Side-chain variants of a minibinder against Cro

The binder covers a largely helical surface of Cro, a DNA-binding transcriptional regulator from Gammaproteobacteria. Small and nonpolar side chains near the Cro N-terminus form the middle of this surface, with charged residues on either side. The 84-residue minibinder meets it with helices 1 and 3.

Target sequence: MLKAIVVSYFRSKRNFAKVLGISPQAVGQWRDVIPEKSALLIEKITNGSLKYSPELYRKYHTENSQHNNTD

Starting binder: SLEAELAQAQEDLKEVADFIVSTAEKIDPELARKAIRLRRRIREAIKRDKADFKVVPRFQTAQLNLAKQINAKAREKEKEAKNQ

Structure prediction before any mutation:
Amino acid sequence: MLKAIVVSYFRSKRNFAKVLGISPQAVGQWRDVIPEKSALLIEKITNGSLKYSPELYRKYHTENSQHNNTD
Amino acid sequence: SLEAELAQAQEDLKEVADFIVSTAEKIDPELARKAIRLRRRIREAIKRDKADFKVVPRFQTAQLNLAKQINAKAREKEKEAKNQ
Repeated sequence: MLKAIVVSYFRSKRNFAKVLGISPQAVGQWRDVIPEKSALLIEKITNGSLKYSPELYRKYHTENSQHNNTD
Repeated sequence: SLEAELAQAQEDLKEVADFIVSTAEKIDPELARKAIRLRRRIREAIKRDKADFKVVPRFQTAQLNLAKQINAKAREKEKEAKNQ
């Protein structure tokens, strides 16, 4: 889940940070892809309007990537 | 106040537009061009005082729709990388 999509959905970084109960500065420090746990929570909060995208987290799940690697 | 809320919403539109452009530039040149054009439209509307209470939701919807396209392209590129 890209940070740009959640900030767009909640209309600002500040509004998104409030939904998660964290500071806007913490959101600002995140890379372009939000933390996976936050993505799962946002999908639930939005009733699926924003979808968790497992493809965007493969680099953070090296074990899972190696399980299905290509030869 | 309503004036203060509108001014904040206009600033938020600009903030979100910059997030979308920055992200699109890393993912897809065509989507980056669309993001830059949308950002220009928003900035021009605010400058001409035409990003009012009725127009702000339209820009917010356009930003969200474009962000969804960028996310879909990012997912597509990750799937393509696995297949290639």

All structures here are computed models, and every effect on binding is predicted from them, not measured. Each variant is made from the incumbent, the best design so far, and its mutations are kept only if it improves on that design. Target residues carry the prefix Cro, and all others belong to the binder.

(1) E15I/Q60R alters a helix 1 glutamate that hydrogen-bonds to the Cro K13 backbone and a helix 3 glutamine resting against Cro R11. The variant is predicted to bind much more weakly than the starting design. It has no reliable modelled placement. Isoleucine cannot make the side-chain hydrogen bond and arginine may repel Cro R11, so either could be responsible.

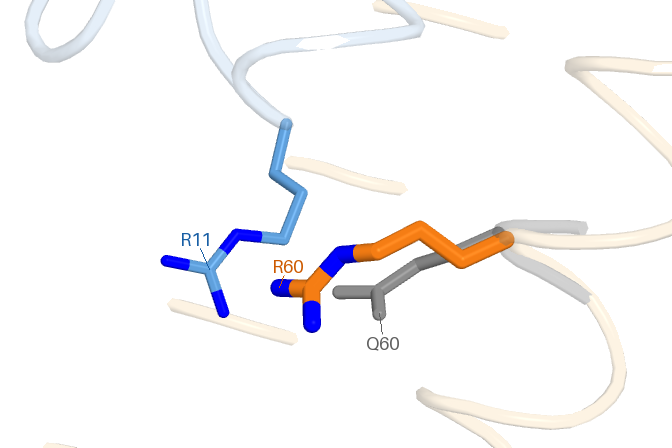
Q60R near Cro R11, overlaid on the earlier pose, with the old side chain gray, the new one orange and target residues blue. Only one of the repeated predictions is pictured each time, with dashes for its possible hydrogen bonds; the text goes by what most predictions agree on, which may be fewer bonds.

(2) D12V/K82G replaces an aspartate that contacts Cro S12 and forms a salt bridge with Cro R14, and a lysine lying against the like-charged Cro R58. According to the prediction, the pair makes the binder far worse at holding the target. No dependable complex emerges. Valine and glycine both favor helices poorly, which may contribute.

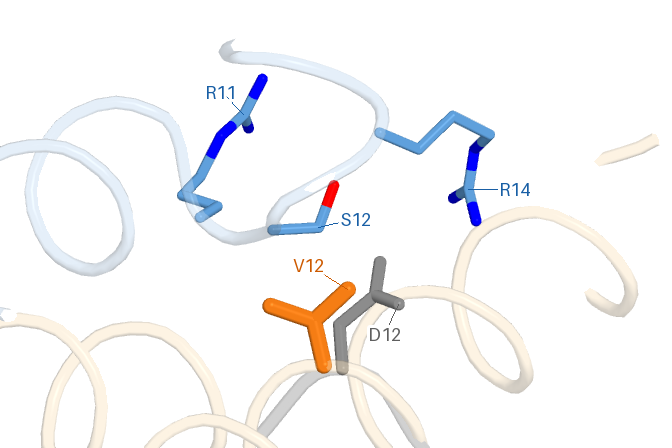
D12V overlaid on the earlier pose, with Cro R11, S12 and R14.

(3) D12Q changes only the helix 1 aspartate beside Cro S12 and R14. With this mutation, predicted binding drops sharply. The binder's position becomes uncertain, so contacts cannot explain the loss or show that the charge itself is required.

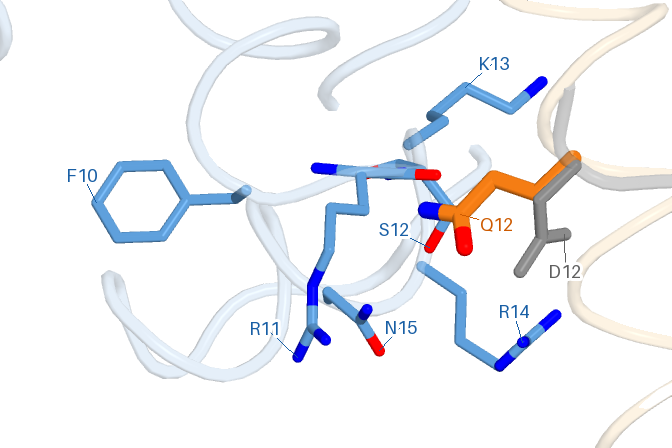
D12Q overlaid on the earlier pose, with Cro F10 through N15.

(4) E78A/K82N changes the end of helix 3, where E78 touches Cro E55 and makes a salt bridge and a backbone hydrogen bond with Cro R58, which K82 also adjoins. Against the incumbent, it is predicted to give a far better binder, and both mutations are carried forward. A78 sits against Cro E55 and L56, and N82 hydrogen-bonds to the Cro E55 backbone. R75 gains packing with Cro E55, while K79 loses its salt bridge there. Relief of two like-charge pairings plausibly helps, though neither mutation can be credited alone.

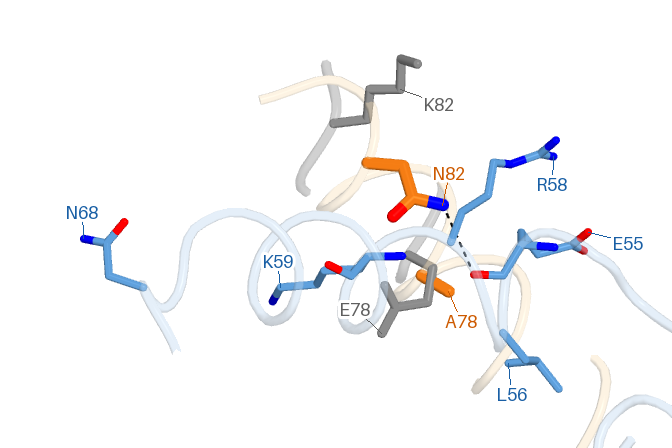
E78A/K82N with Cro E55, L56, R58 and K59.

(5) A67R/A78E replaces two helix 3 alanines, the first against Cro I5 and the second against Cro E55 and L56. Much weaker binding than the incumbent's is expected. The model finds no convincing arrangement. Arginine may be too bulky and polar for Cro I5, and glutamate returns a negative charge to the vicinity of Cro E55.

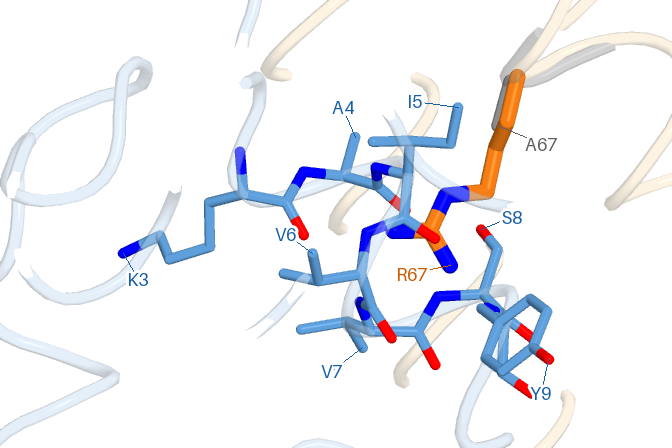
A67R overlaid on the earlier pose, with Cro K3 through Y9.

(6) L64I exchanges the helix 3 leucine covering Cro S8 and Y9 for its isomer. The prediction has the binder holding the target less well. I64 keeps both partners, so the contacts offer no explanation. Branching nearer the backbone may suit the helix or the local fit less.

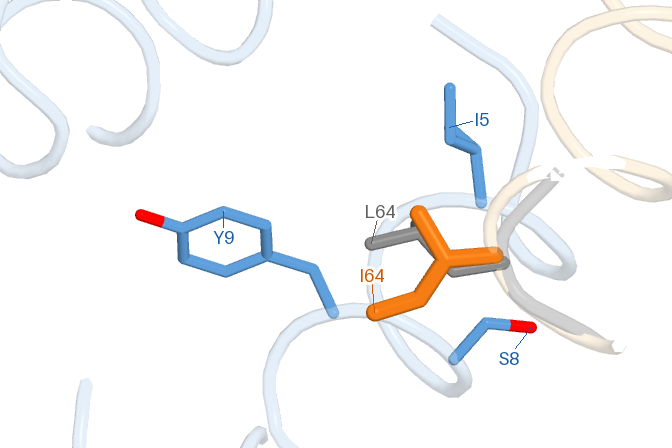
L64I with Cro I5, S8 and Y9.

(7) D12N/K68R neutralizes the aspartate paired with Cro R14 and replaces a lysine lying along Cro I5. When both are made, computed binding stays about level. N12 keeps Cro S12 but loses the salt bridge, while R68 keeps Cro I5 and adds a hydrogen bond to the Cro S49 backbone. The effects may cancel, or both may be small.

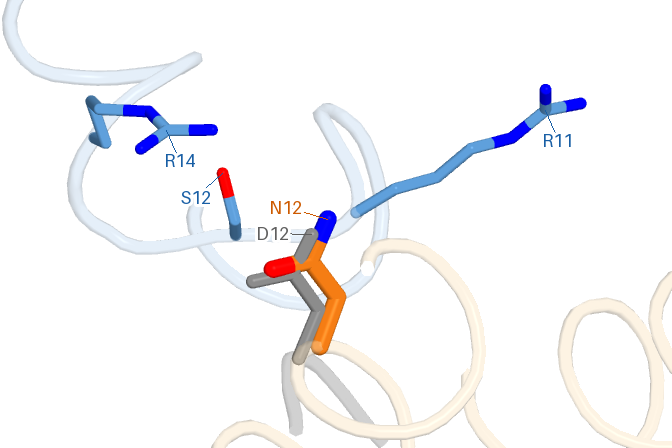
D12N with Cro R11, S12 and R14.

(8) I20R/Q63L alters two marginal positions: I20 grazes Cro A4 and S8, and Q63 grazes Cro S8. Relative to the incumbent, a far poorer binder is predicted. L63 meets Cro A4, but R20 lies near the positive Cro R31. V16 loses Cro V7, F19 loses Cro K3, and R75 loses a hydrogen bond to Cro S53. Such scattered losses suggest that the whole binder shifts.

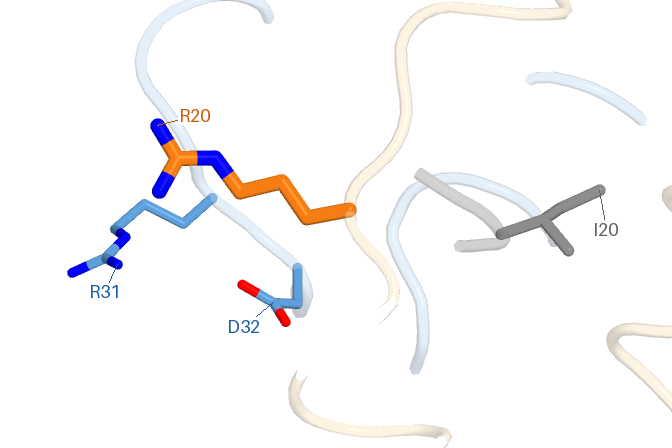
I20R with Cro R31 and D32, the old binder overlaid on the new pose.

(9) Q60E puts an acid in place of the glutamine against Cro R11. This variant is expected to bind on par with the incumbent. E60 still touches the arginine but forms no salt bridge, so its similar shape probably just preserves the existing contact.

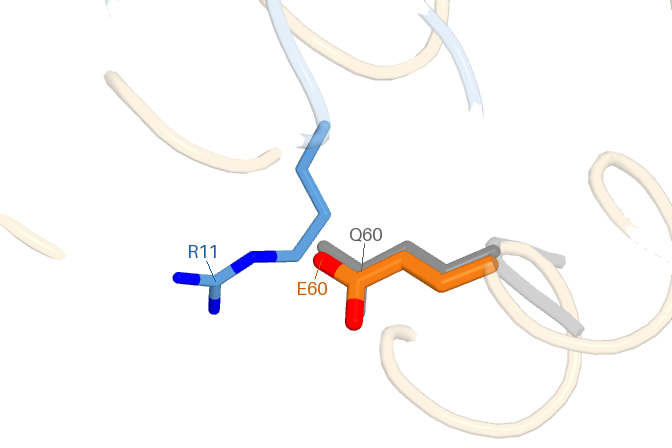
Q60E with Cro R11.

(10) V16H/N82G replaces a helix 1 valine touching Cro V7, S8 and R11, and the asparagine bonded to the Cro E55 backbone. By the prediction, the binder holds the target about as well as before. H16 contacts Cro A4 and V7 and hydrogen-bonds to Cro S8, while G82 only brushes Cro R58. E15 trades its backbone hydrogen bond with Cro K13 for a salt bridge, and F19 leaves Cro V7 and K13 for Cro A4. Gains and losses may balance.

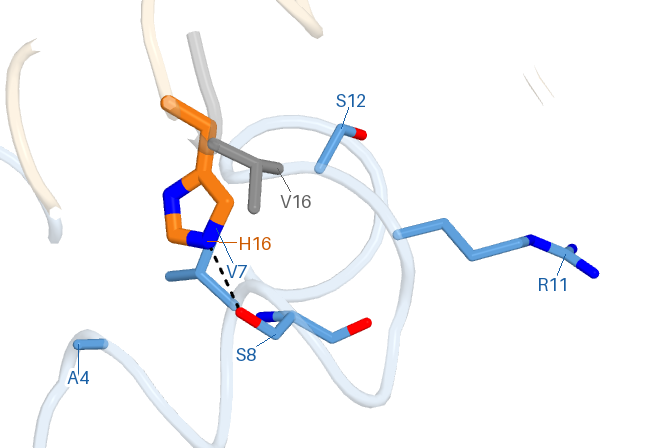
V16H with Cro A4, V7, S8, R11 and S12.

(11) I20Q/I70Y changes two isoleucines with little target contact, I20 near Cro A4 and S8 and I70 near Cro L2. With these mutations, modelled binding falls steeply. Q20 hydrogen-bonds to Cro S8 and Y70 stays peripheral, but L64 loses Cro S8, N71 loses packing with Cro L2, and R75 loses its hydrogen bond to Cro S53. One or both isoleucines may support the binder's own helix packing.

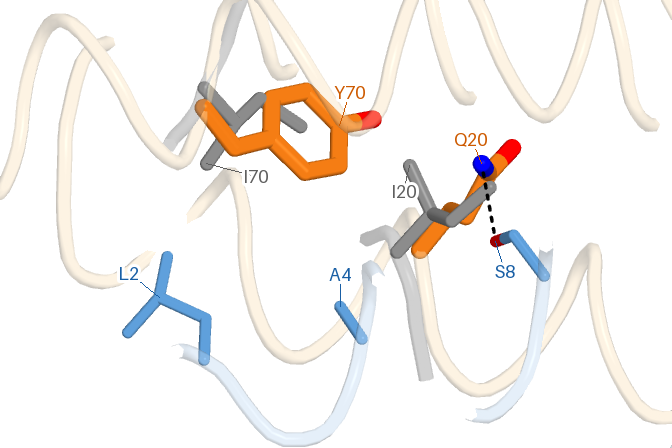
I20Q/I70Y with Cro L2, A4 and S8.

(12) K26N/N71F replaces a lysine salt-bridged to Cro D32 and an asparagine that contacts Cro L2 and I5 while hydrogen-bonding to the Cro L2 backbone. The pair is predicted to leave a much poorer binder than the incumbent. No trustworthy pose results. N26 lacks the charge, and F71 adds bulk without a side-chain hydrogen bond, so either could disrupt the fit.

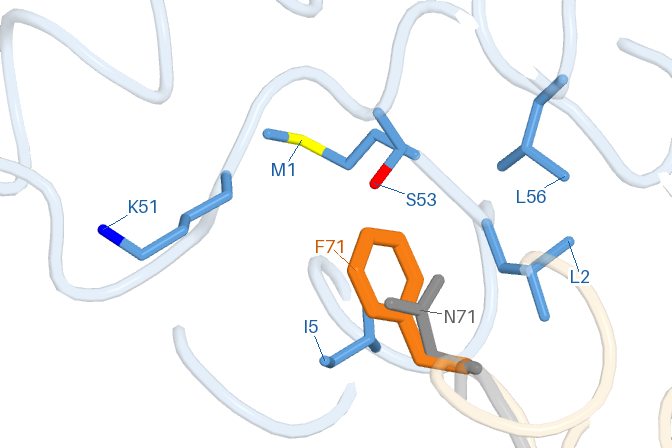
N71F overlaid on the earlier pose, with Cro M1, L2, I5, K51, S53 and L56.

(13) F19L shrinks the helix 1 aromatic residue that lies over Cro K3, V7 and K13. The variant is predicted to bind more strongly, and it becomes the incumbent. L19 keeps Cro K3 and V7 and exchanges Cro K13 for Cro A4, while V16 loses Cro V7. Leucine seems to fit this stretch of the Cro helix better than a flat ring does.

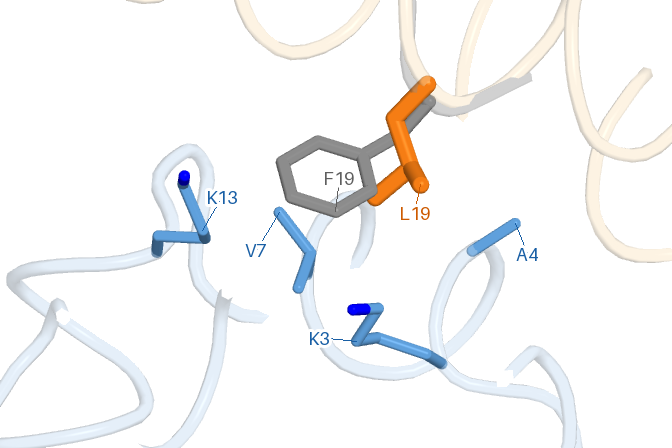
F19L with Cro K3, A4, V7 and K13.

(14) R75K replaces a helix 3 arginine that touches Cro L56, hydrogen-bonds to Cro S53 and forms a salt bridge with Cro E55. According to the prediction, the binder is about equally good at holding the target. K75 lies against Cro S53 and E55 with neither polar bond, suggesting that those bonds add little net benefit.

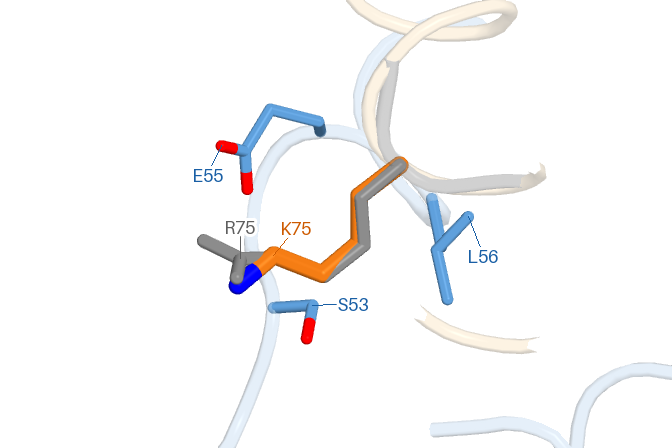
R75K with Cro S53, E55 and L56.

(15) Q60E recurs in the L19 background, where the glutamine both touches and hydrogen-bonds to Cro R11. If it is made here, predicted binding stays roughly put. E60 forms a salt bridge with Cro R11, while R75 loses Cro L56. The new attraction may only repay the cost of drawing a charge out of water.

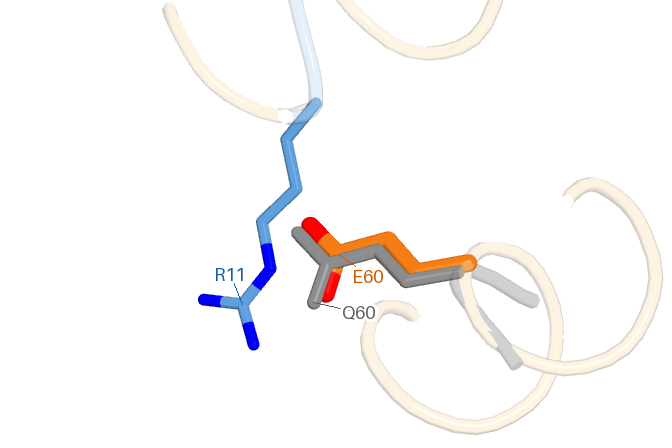
Q60E beside Cro R11.

(16) L64K/I70Y replaces the leucine on Cro S8 and Y9 and the isoleucine that skims Cro L2. Against the incumbent, the computed result is a far poorer binder. K64 retains only Cro Y9, Y70 gains no firm contact, and R75 loses Cro L56. A charge probably suits position 64 badly, but I70Y also appears in variant 11 and could account for the loss.

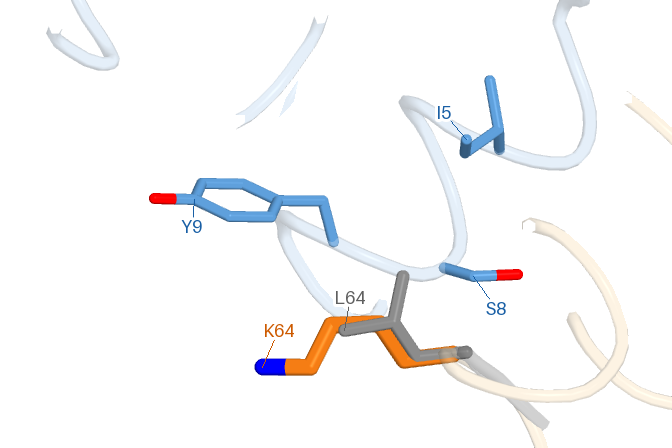
L64K with Cro I5, S8 and Y9.

(17) L19F/K79H replaces the leucine on Cro K3, A4 and V7 and a helix 3 lysine resting against Cro E55. The variant is expected to bind more weakly than the incumbent. F19 trades Cro A4 for Cro K13, which E15 no longer packs against, and V16 regains Cro V7. H79 makes no lasting target contact. Variant 13 suggests that the reversion contributes, while the share due to histidine is unclear.

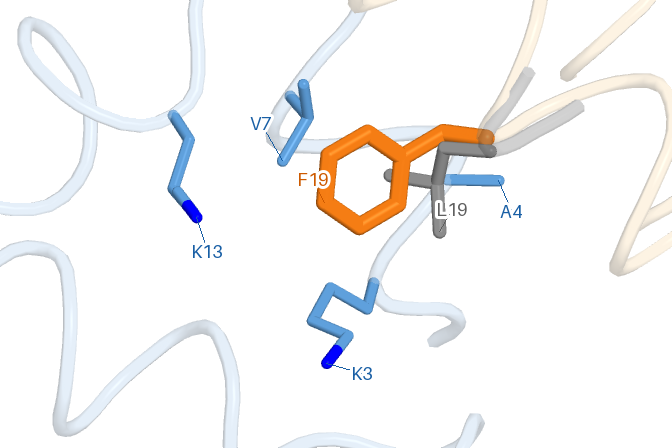
L19F with Cro K3, A4, V7 and K13.

(18) K26Y/K79H changes two lysines that face acids, K26 paired with Cro D32 and K79 against Cro E55. In the prediction, this makes the binder worse at holding the target. Both new rings scarcely reach those partners. Long, flexible, positive side chains probably suit these acidic sites better, although the two effects are not separated.

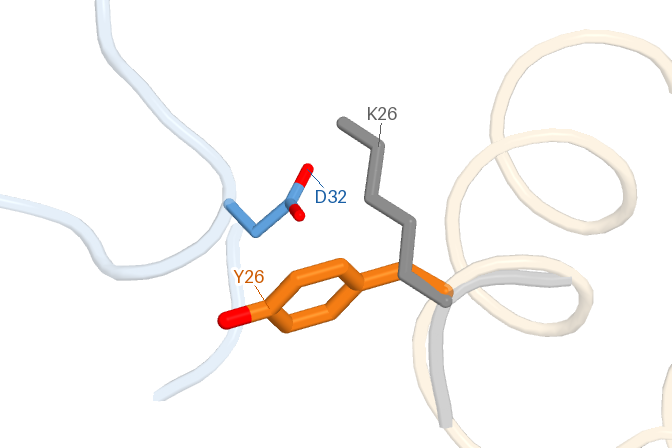
K26Y with Cro D32.

(19) D12A/N82L replaces the aspartate at Cro S12 and R14, and the asparagine that bonds to the Cro E55 backbone and touches Cro R58. With both made, predicted binding is essentially unchanged. A12 loses the salt bridge and only skims Cro R11 and S12, while L82 settles against Cro E55 and R58. Either the polar bonds are dispensable in this background or leucine packing compensates.

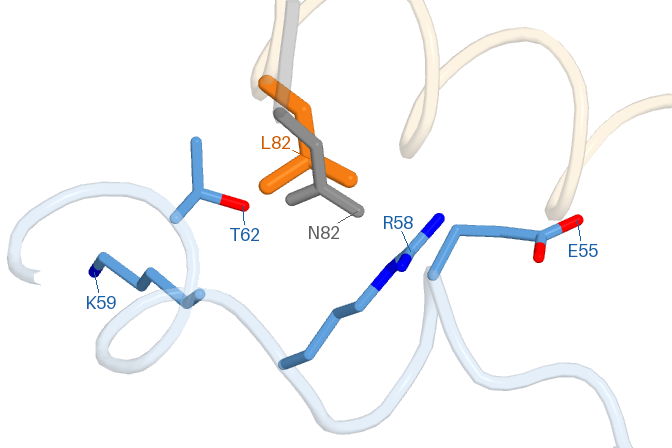
N82L with Cro E55, R58, K59 and T62.

The best design is variant 13, which carries F19L/E78A/K82N and is predicted to bind far better than the start, with a confidently modelled interface.

Final binder: SLEAELAQAQEDLKEVADLIVSTAEKIDPELARKAIRLRRRIREAIKRDKADFKVVPRFQTAQLNLAKQINAKAREKAKEANNQ

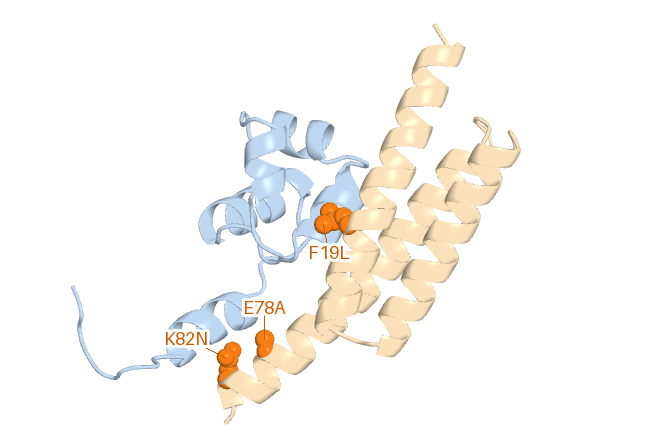
The final complex, with Cro pale blue, the binder pale orange and the F19L/E78A/K82N side chains as orange spheres.

The predictions favor a binder that covers the N-terminal helix of Cro with modest aliphatic side chains: leucine at 19 over Cro K3, A4 and V7, and leucine at 64 over Cro S8 and Y9. Phenylalanine at 19 and isoleucine at 64 each do worse. Paired mutations suggest, less firmly, keeping alanine at 67 against Cro I5, asparagine at 71 at the Cro L2 backbone, and the isoleucines at 20 and 70 despite their slight target contact.

Near Cro E55, L56 and R58, the predictions favor alanine at 78 together with an uncharged residue at 82. They also lean toward lysines at 26 and 79, facing Cro D32 and E55, and glutamate at 15 by the Cro K13 backbone. Position 60 accepts glutamine or glutamate, and position 75 arginine or lysine. Aspartate is the cautious choice at 12, where glutamine is costly in the starting design but asparagine and alanine are tolerated in later pairs. Variants that put like charges together or bulky residues at 67 or 71 fare poorly, and an added salt bridge or hydrogen bond does not by itself ensure better predicted binding.